The hard part of this site is that it asks for two kinds of chemistry at once. One side is a strand whose backbone groups are open to hydrogen bonding, and beside it lies a greasy patch built from leucines, an isoleucine and aromatic side chains on a strand and a helix. Arginines and lysines ring that patch, so a binder has to bury hydrophobic surface while also answering a good deal of positive charge. The target is the UPF0102 protein COU10_02535 from Candidatus Harrisonbacteria, and the binder is a nanobody, a single antibody domain that reaches its target mostly through three loops, CDR1, CDR2 and CDR3. Every structure and every verdict on binding here was computed, and none was measured at the bench.

Target sequence: MGKKETGNLGEMATSLYLKDLGWRILGANVRVPGGEIDIIAREAKTGVLVFVEVKTKSGDSRPGFKPEDLYRWKKVKTTRRSCQWYAGKFPKLLFRLGWRIDLVTVQVHQSPLTDYKKDCTISHYKNAV

Starting nanobody: QVQLVETGGGLVQPGGSLKLSCAASGSISSFTILGWYRQAPGKQRELVATMFSDGFTYSEDSVKGRFTISRDNAKNTVYLQMNSLKPEDTAVYYCNAERWWKSYSEYWGQGTQVTVSS

Predicted complex (target, then binder):
């Protein structure tokens, strides 16, 4: 299973996870000036616009995602720049509702995904940027 | 490429109403954002109202309660119902559409003039 296929599974699992939380998916794989945004969603109940960064690994690695993985935030600077460009299109709206960047990590245990709750381990880090 | 064409502008007295239409040359059902902007002489183009694909709508404070954005997917048309018009609403009104899937894309109409004058 290649890196591209693994990333696609992670983004699909994340989308299903967010929908189960009642979130509304507004966009995915959005190329903007300075980078790409993996998922754009509206958080249920709060209405906050959330840019979701997805990190995916495959296999039954016991370490999974470690706190050290979060220190790879160089991509986070690029992601933040892209999100700020996007958020700037609606400054008054986003000031009232707020926006943030979340990190979702996905460890894929089985493919193709039939039930992401069984096939994946998902961790959701709110406001991790 | 999607073309957007605005109609329904014109001259109207203060307190009057207009309904702007924005006809798209293709399907609007896949757009993340449909919106209306306006530009008065000597001013920057400003957002008037938007509608997100999830049903969320936003209107600027200056038009809230007076202007309503809506859509008809079968006709590929976006509307702006404008009530209780004021001279300050005089501007060229532009239709805008954005897609947030794969590639960011944005489309603009050429505008329709709205003039509110006694």
């Amino acid at each position: 299973m290649g890196k591209k296929e693994t990333g696609n599974l992670g983004e699909m699992a994340t989308s299903l996870y967010l929908k189960d939380l009642g979130w509304r998916i507004l966009g995915a794989n959005v190329r903007v000036p300075g980078g790409e945004i993996d998922i754009i969603a509206r958080e249920a109940k709060t209405g906050v616009l959330v840019f979701v960064e997805v990190k995916t690994k495959s296999g039954d690695s016991r370490p999974g995602f470690k706190p050290e993985d979060l220190y790879r935030w160089k991509k986070v600077k690029t992601t933040r720049r892209s999100c700020q460009w996007y958020a700037g299109k609606f400054p008054k709206l986003l000031f009232r509702l707020g926006w943030r960047i979340d990190l979702v990590t996905v460890q894929v245990h089985q493919s193709p995904l039939t039930d992401y709750k069984k096939d994946c381990t998902i961790s959701h880090y709110k406001n991790a940027v | 490429q999607v073309q957007l064409v605005e109609t329904g502008g014109g001259l109207v007295q203060p307190g009057g109403s207009l309904k702007l239409s924005c006809a798209a040359s293709g399907s609007i059902s896949s757009f993340t954002i449909l919106g209306w902007y306006r530009q008065a002489p000597g001013k920057q183009r400003e957002l008037v109202a938007t509608m997100f694909s999830d049903g969320f709508t936003y209107s600027e404070d200056s038009v809230k309660g007076r202007f309503t954005i809506s859509r008809d997917n079968a006709k590929n048309t976006v509307y702006l119902q404008m009530n209780s018009l004021k001279p300050e609403d005089t501007a060229v009104y532009y239709c805008n559409a954005e897609r947030w899937w794969k590639s960011y894309s944005e489309y603009w109409g050429q505008g329709t003039q709205v003039t509110v004058s006694s």

Residues were numbered sequentially along each chain, not by an antibody scheme. In the starting model, the nanobody's CDR3 ran along the target strand, pairing backbone to backbone with A28, N29 and R31, while its W100 sat among the target's L26, I40, L49 and Y86. From CDR2, F52 and F56 leaned on the helix leucines L93 and L97, and D54 formed a salt bridge with the target's R42.

The first candidate carried D54S/W101F, one change in CDR2 and one in CDR3. It was predicted to impair binding severely, and the starting design stayed as the baseline. D54 had packed on the target's R24 and L26 and paired with R42; W101 had covered I25, L26, G27 and A28 and hydrogen-bonded to the backbone of L26. With both changed, the model could no longer place the complex with confidence. Serine has no charge to offer R42, and phenylalanine cannot make tryptophan's side-chain hydrogen bond, so either loss might be responsible; the pair does not say which.

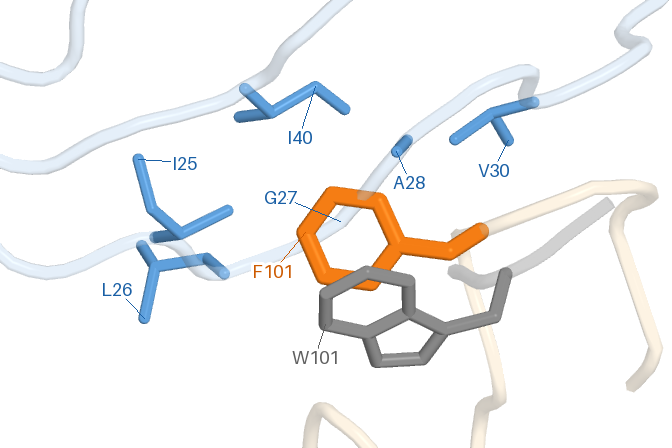
W101F laid onto the earlier design's pose, with the old side chain in gray, the new one in orange, and the target's I25, L26, G27, A28, V30 and I40 in blue. The close-ups each come from a single predicted structure, whose polar contacts are dashed; the text goes by what most predictions agree on, which may be fewer bonds.

Next came Y58D/Y104W, at the end of CDR2 and in CDR3. The model predicted a gain, and both changes were carried into a new baseline. Y58 had packed on the target's L93; D58 kept that contact, touched R96 and formed a salt bridge with it. Y104 had packed on W85, Y86 and K89, with a hydrogen bond to K89, whereas W104 packed on Y86, K89 and F90 and gave up that bond. An acid facing an arginine is a plausible source of the improvement, but a broader aromatic ring arrived with it, and this candidate could not separate the two.

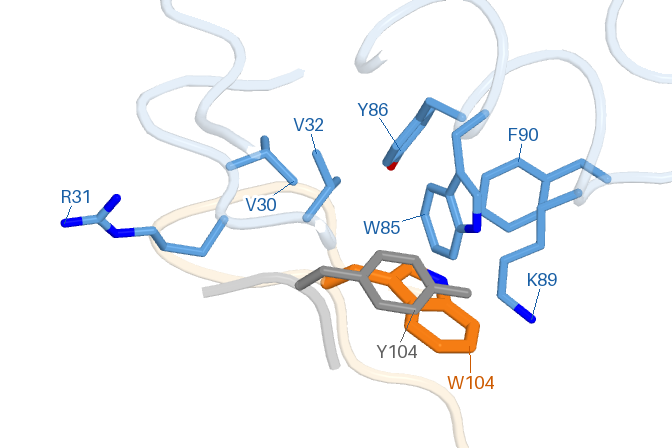
Y104W, shown with the target's V30, R31, V32, W85, Y86, K89 and F90.

S53T altered a CDR2 residue at the margin of the interface. This candidate was less likely to bind, by the model, so the baseline did not move. Serine and threonine alike made only marginal contact with the target's L26. Elsewhere, W100 gained packing on L26 and E106 gained a salt bridge with K89, which ought to help if anything. The contacts therefore do not explain the predicted loss.

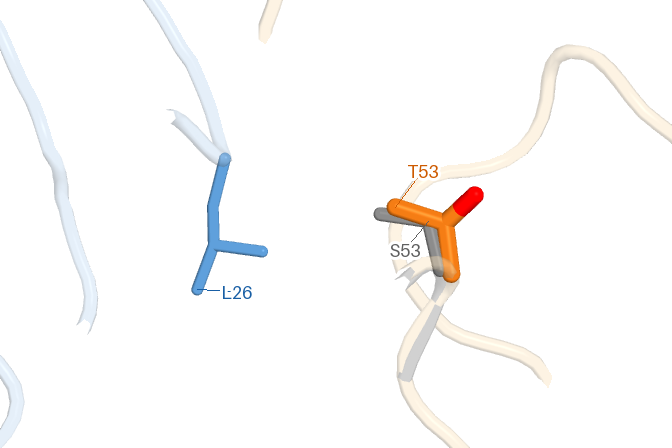
S53T, shown with the target's L26.

T32S trimmed a CDR1 side chain that sat over the target strand. It was predicted to improve binding, and S32 joined the baseline. T32 had both packed on L26 and hydrogen-bonded to that residue's backbone; S32 kept the hydrogen bond and lost the packing. W100 picked up contact with L26, while K102 lost its backbone pairing with R31. Perhaps the smaller side chain simply fits more easily while keeping the hydroxyl, though the mixed contacts do not prove it.

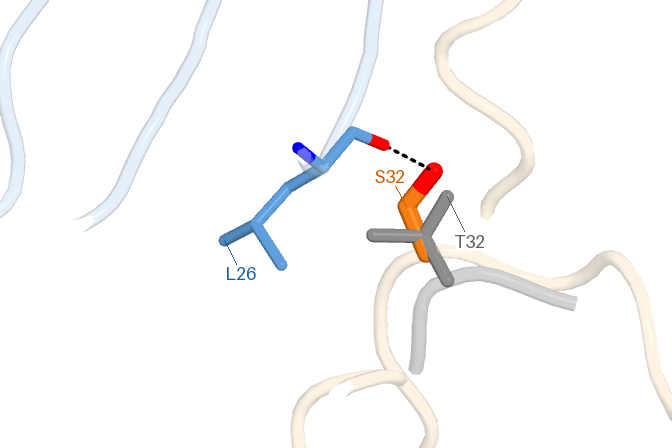
T32S, shown with the target's L26.

W104Y put tyrosine back at the CDR3 position altered earlier, this time by itself. Binding was predicted to be about the same, and the baseline kept W104. The tryptophan had packed on the target's Y86 and K89 and paired through its backbone with R31. The tyrosine packed on W85, Y86 and K89 and regained a hydrogen bond to K89, but the pairing with R31 was absent. The two aromatics seem to trade one set of contacts for another of similar worth.

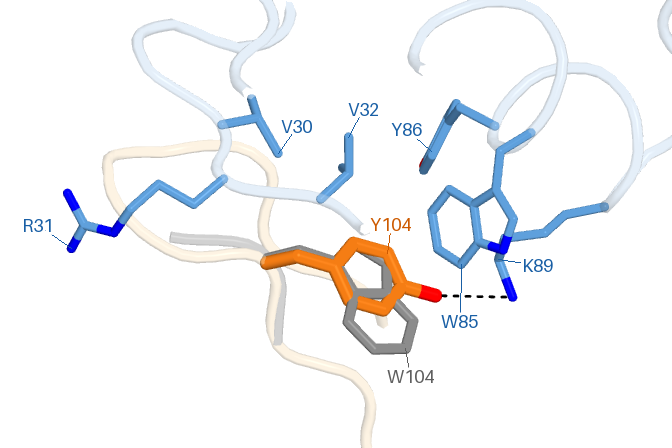
W104Y, shown with the target's V30, R31, V32, W85, Y86 and K89.

K102S replaced a charged CDR3 side chain with a small polar one. The model saw no meaningful difference, and K102 stayed in the baseline. K102 had met the target through its backbone, pairing with A28; S102 paired with A28 and N29 in the same way, while W104 lost its packing on K89. Since the contacts here belong to the backbone, the lysine side chain probably contributes little.

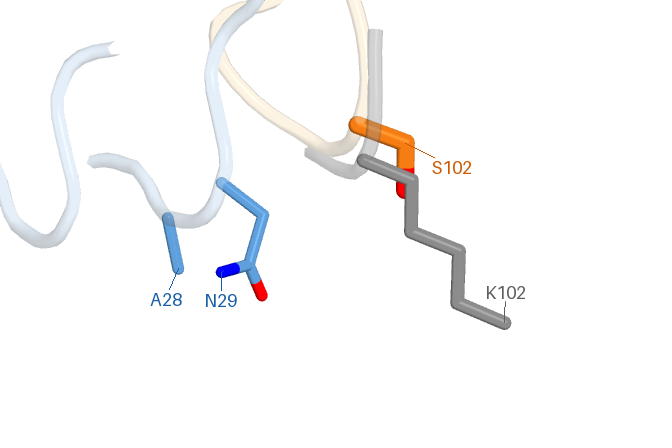
K102S, shown with the target's A28 and N29.

W100F/K102R changed two CDR3 residues together. A large predicted loss followed, and the baseline was unchanged. W100 had been packed against the target's L26, V30, I40 and Y86, with a side-chain hydrogen bond to Y86 and a backbone pairing with A28; K102 had paired with A28 too. The model found no pose for the variant that it could trust. Phenylalanine is smaller than tryptophan and cannot make that side-chain hydrogen bond, which may matter here, but the arginine was never tested apart from it.

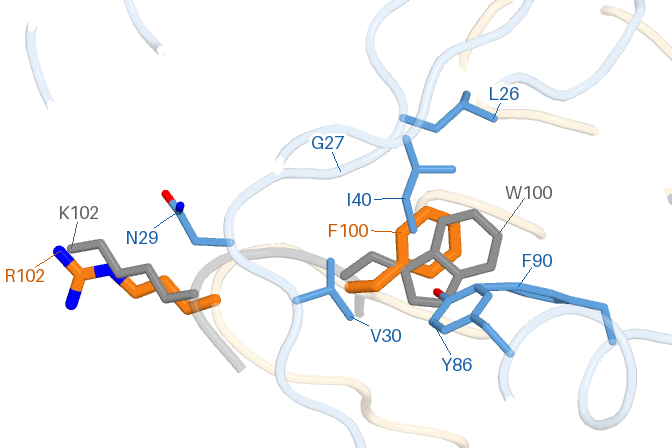
W100F/K102R, shown with the target's L26, G27, N29, V30, I40, Y86 and F90.

S32W/F52Y joined a change in CDR1 to one in CDR2. Binding was predicted to be far weaker, and the candidate was set aside. S32 had hydrogen-bonded to the backbone of L26, and F52 had packed on the target's L26, R42 and L97. Neither new side chain could be placed reliably. Tryptophan is much bulkier than serine, and tyrosine brings a polar hydroxyl to a greasy contact; either could be the trouble, and the pair leaves that open.

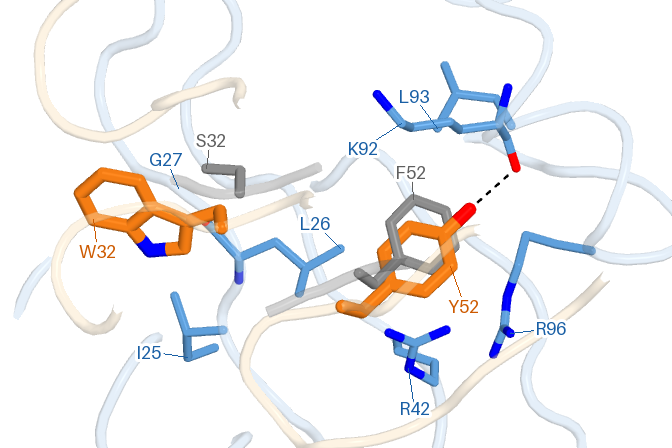
F52Y/S32W, shown with the target's I25, L26, G27, R42, K92, L93 and R96.

F52I tested the same CDR2 position alone, keeping it hydrophobic but removing the ring. It too was much less likely to bind, by the model, and F52 remained in the baseline. The phenylalanine's packing on the target's L26, R42 and L97 gave way to a complex the model could not settle. Greasiness alone was evidently not enough in the prediction; the size or flatness of the aromatic ring probably matters as well.

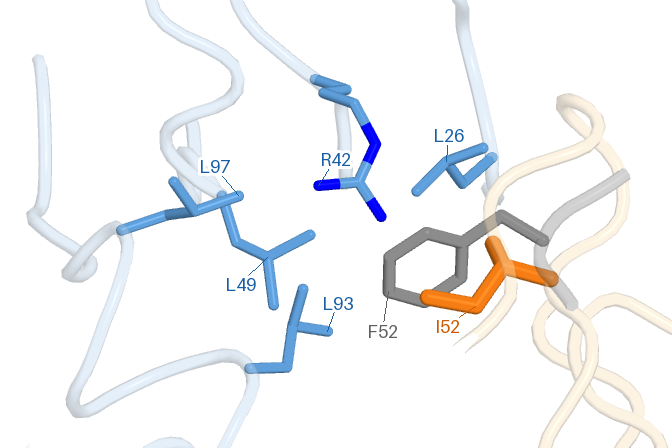
F52I, shown with the target's L26, R42, L49, L93 and L97.

W100Y/W104Y turned two CDR3 tryptophans into tyrosines. The model predicted a severe loss of binding, and both tryptophans stayed. W100 had held the contacts with L26, V30, I40 and Y86, and W104 those with Y86 and K89, along with its backbone pairing to R31; no dependable pose remained for the variant. W104Y alone had made no real difference on this same baseline, so suspicion falls on W100Y, perhaps because tyrosine fills less space, although the two might also have acted together.

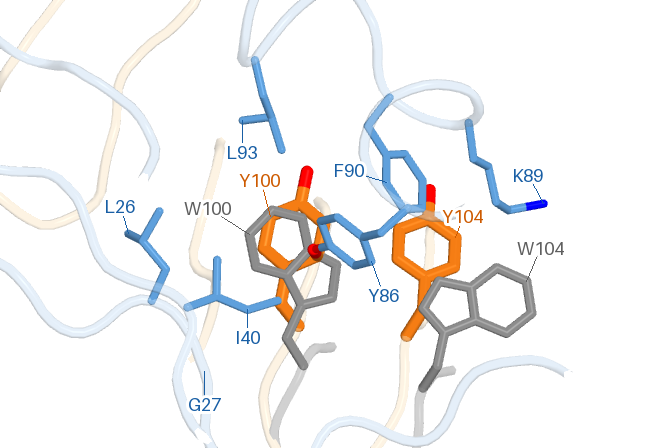
W100Y/W104Y, shown with the target's L26, G27, I40, Y86, K89, F90 and L93.

F56S exchanged a CDR2 aromatic for a small polar residue. The predicted loss was again large, and F56 stayed. The phenylalanine had packed on the target's R42 and L97; the serine made a hydrogen bond to R42 instead and no longer reached L97. K102 even gained a backbone pairing with R31. One new polar contact apparently could not repay the lost hydrophobic surface.

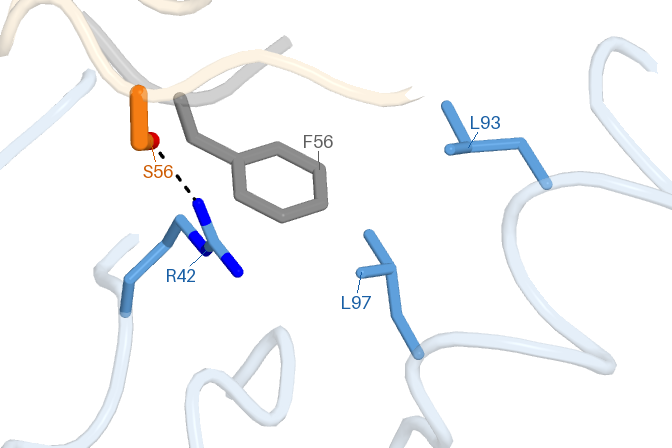
F56S, shown with the target's R42, L93 and L97.

D58W revisited the end of CDR2, exchanging the acid for a large aromatic. It was predicted to improve binding, and W58 entered the baseline. D58 had touched L93 and held a salt bridge with R96; W58 gave up that bridge and packed on K92 and L93. W100 also gained contact with F90, and K102 regained its backbone pairing with R31. The likeliest reading is that broad aromatic contact with the leucine and the lysine was worth more here than one charge pair.

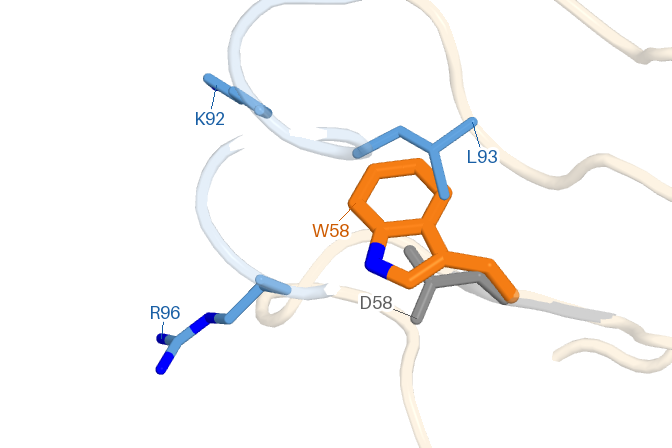
D58W, shown with the target's K92, L93 and R96.

S32A took only the hydroxyl from the CDR1 serine. A large predicted loss resulted, and S32 was kept. The serine's hydrogen bond to the backbone of L26 vanished, leaving the alanine in faint contact with that residue. Losses appeared elsewhere too: W100 from F90, W101's hydrogen bond to the backbone of L26, and K102's pairing with R31. Alanine cannot make a side-chain hydrogen bond, so the hydroxyl seems to be what this position supplies.

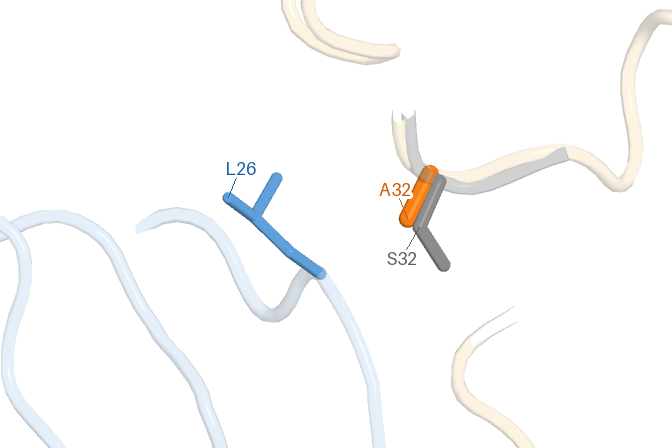
S32A, shown with the target's L26.

E98F replaced a CDR3 acid with an aromatic. Binding was predicted to suffer badly, and the baseline held. E98 had formed a salt bridge with the target's K89 and a hydrogen bond to Y86; with phenylalanine there, the model lost confidence in the complex. An uncharged ring can replace neither contact, which is a reasonable explanation for the drop.

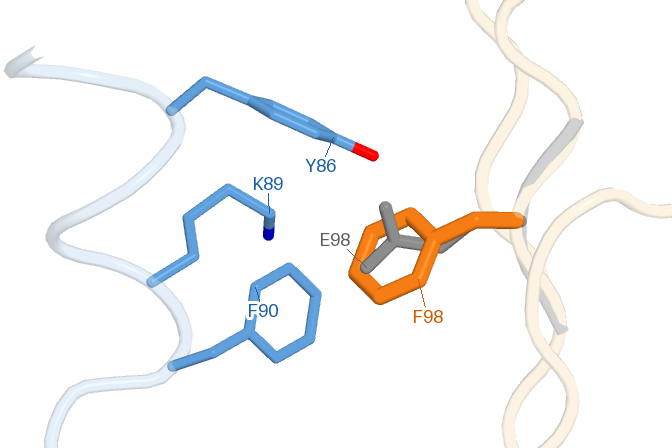
E98F laid onto the earlier design's pose, shown with the target's Y86, K89 and F90.

F56E/K102F combined a CDR2 change with one in CDR3. The candidate was predicted to bind less well, a clear loss though not among the largest, and it was not adopted. E56 still packed on R42 but lost the phenylalanine's contact with L97. F102 kept its backbone pairing with A28 and N29 and a backbone hydrogen bond to R31, while T50 lost its packing on L93. Putting a charge where a greasy ring had met L97 is a plausible cause, but F102 was not tested alone.

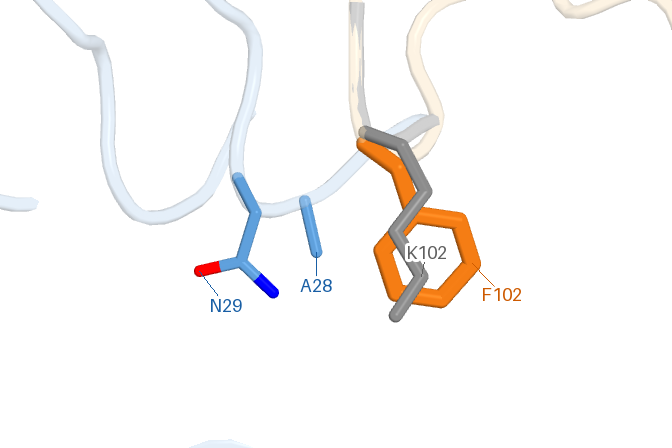
K102F, shown with the target's A28 and N29.

S32F placed a large ring at the CDR1 serine. The model forecast a steep drop in binding, and the serine stayed. Its hydrogen bond to the backbone of L26 was gone, and the complex could not be modelled with confidence. Phenylalanine has no hydroxyl and is far bulkier, so it may fail on both counts.

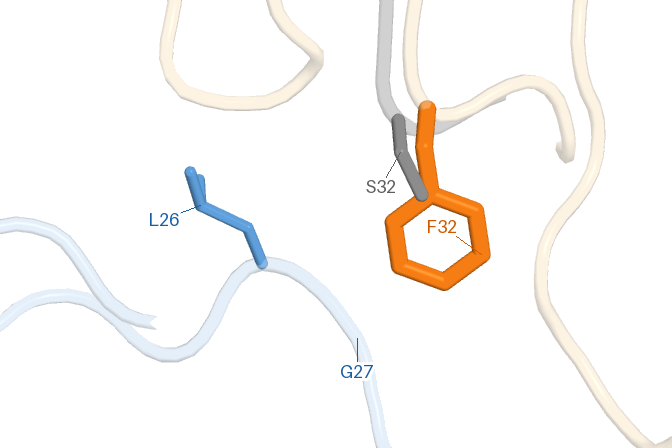
S32F, shown with the target's L26 and G27.

F52A cut the CDR2 phenylalanine back to a stub. It was predicted to impair binding greatly, and F52 was retained. The ring had packed on the target's L26, R42, L93 and L97; alanine scarcely reached R42. E60's salt bridge with K92, E98's hydrogen bond to Y86 and W101's bond to the backbone of L26 disappeared as well, while E98 gained contact with F90. Lost hydrophobic surface is the simplest explanation.

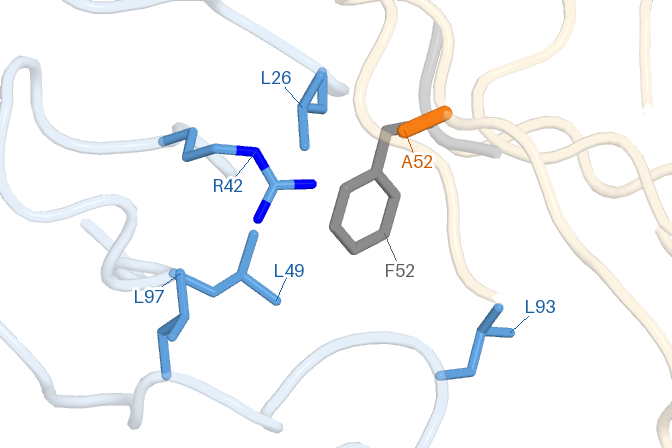
F52A, shown with the target's L26, R42, L49, L93 and L97.

The best design overall was therefore the baseline set by D58W. It differed from the start by T32S, Y58W and Y104W, and was predicted to bind far better.

Final nanobody: QVQLVETGGGLVQPGGSLKLSCAASGSISSFSILGWYRQAPGKQRELVATMFSDGFTWSEDSVKGRFTISRDNAKNTVYLQMNSLKPEDTAVYYCNAERWWKSWSEYWGQGTQVTVSS

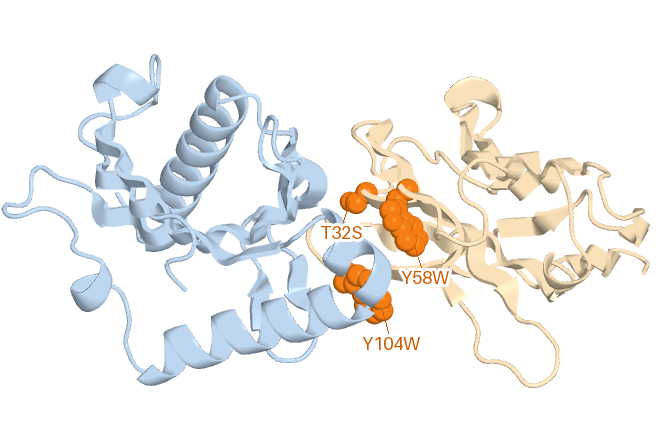
The whole final complex, target in pale blue and binder in pale orange, with the side chains that differ from the start as orange spheres.

Taken together, the predictions favor a binder that fills the greasy patch with aromatic rings and keeps a few well-placed polar groups around it. In CDR2, position 52 wants phenylalanine: isoleucine and alanine each failed alone, while tyrosine was tried only beside S32W. Position 56 also favors phenylalanine, since serine cost a great deal and glutamate did poorly in a pair. Position 58 did better with tryptophan over L93 and K92 than with aspartate facing R96. In CDR3, W100 looks central, though both of its replacements came with a second change, and position 104 accepts tryptophan or tyrosine about equally.

The polar needs are narrower. Position 32 favors a small side chain with a hydroxyl, serine ahead of threonine; alanine and phenylalanine both failed there. E98 should keep its negative charge toward K89. D54 and W101 make sensible contacts with R42 and the L26 strand, but they were only changed together, so their separate worth is unsettled. Position 102 works mainly through its backbone and tolerated serine, while S53 is best left alone for reasons the contacts do not show. What to avoid, by these predictions, is shrinking the rings that cover L26, L93 and L97, placing bulk at position 32, or trading buried hydrophobic surface for a single polar contact.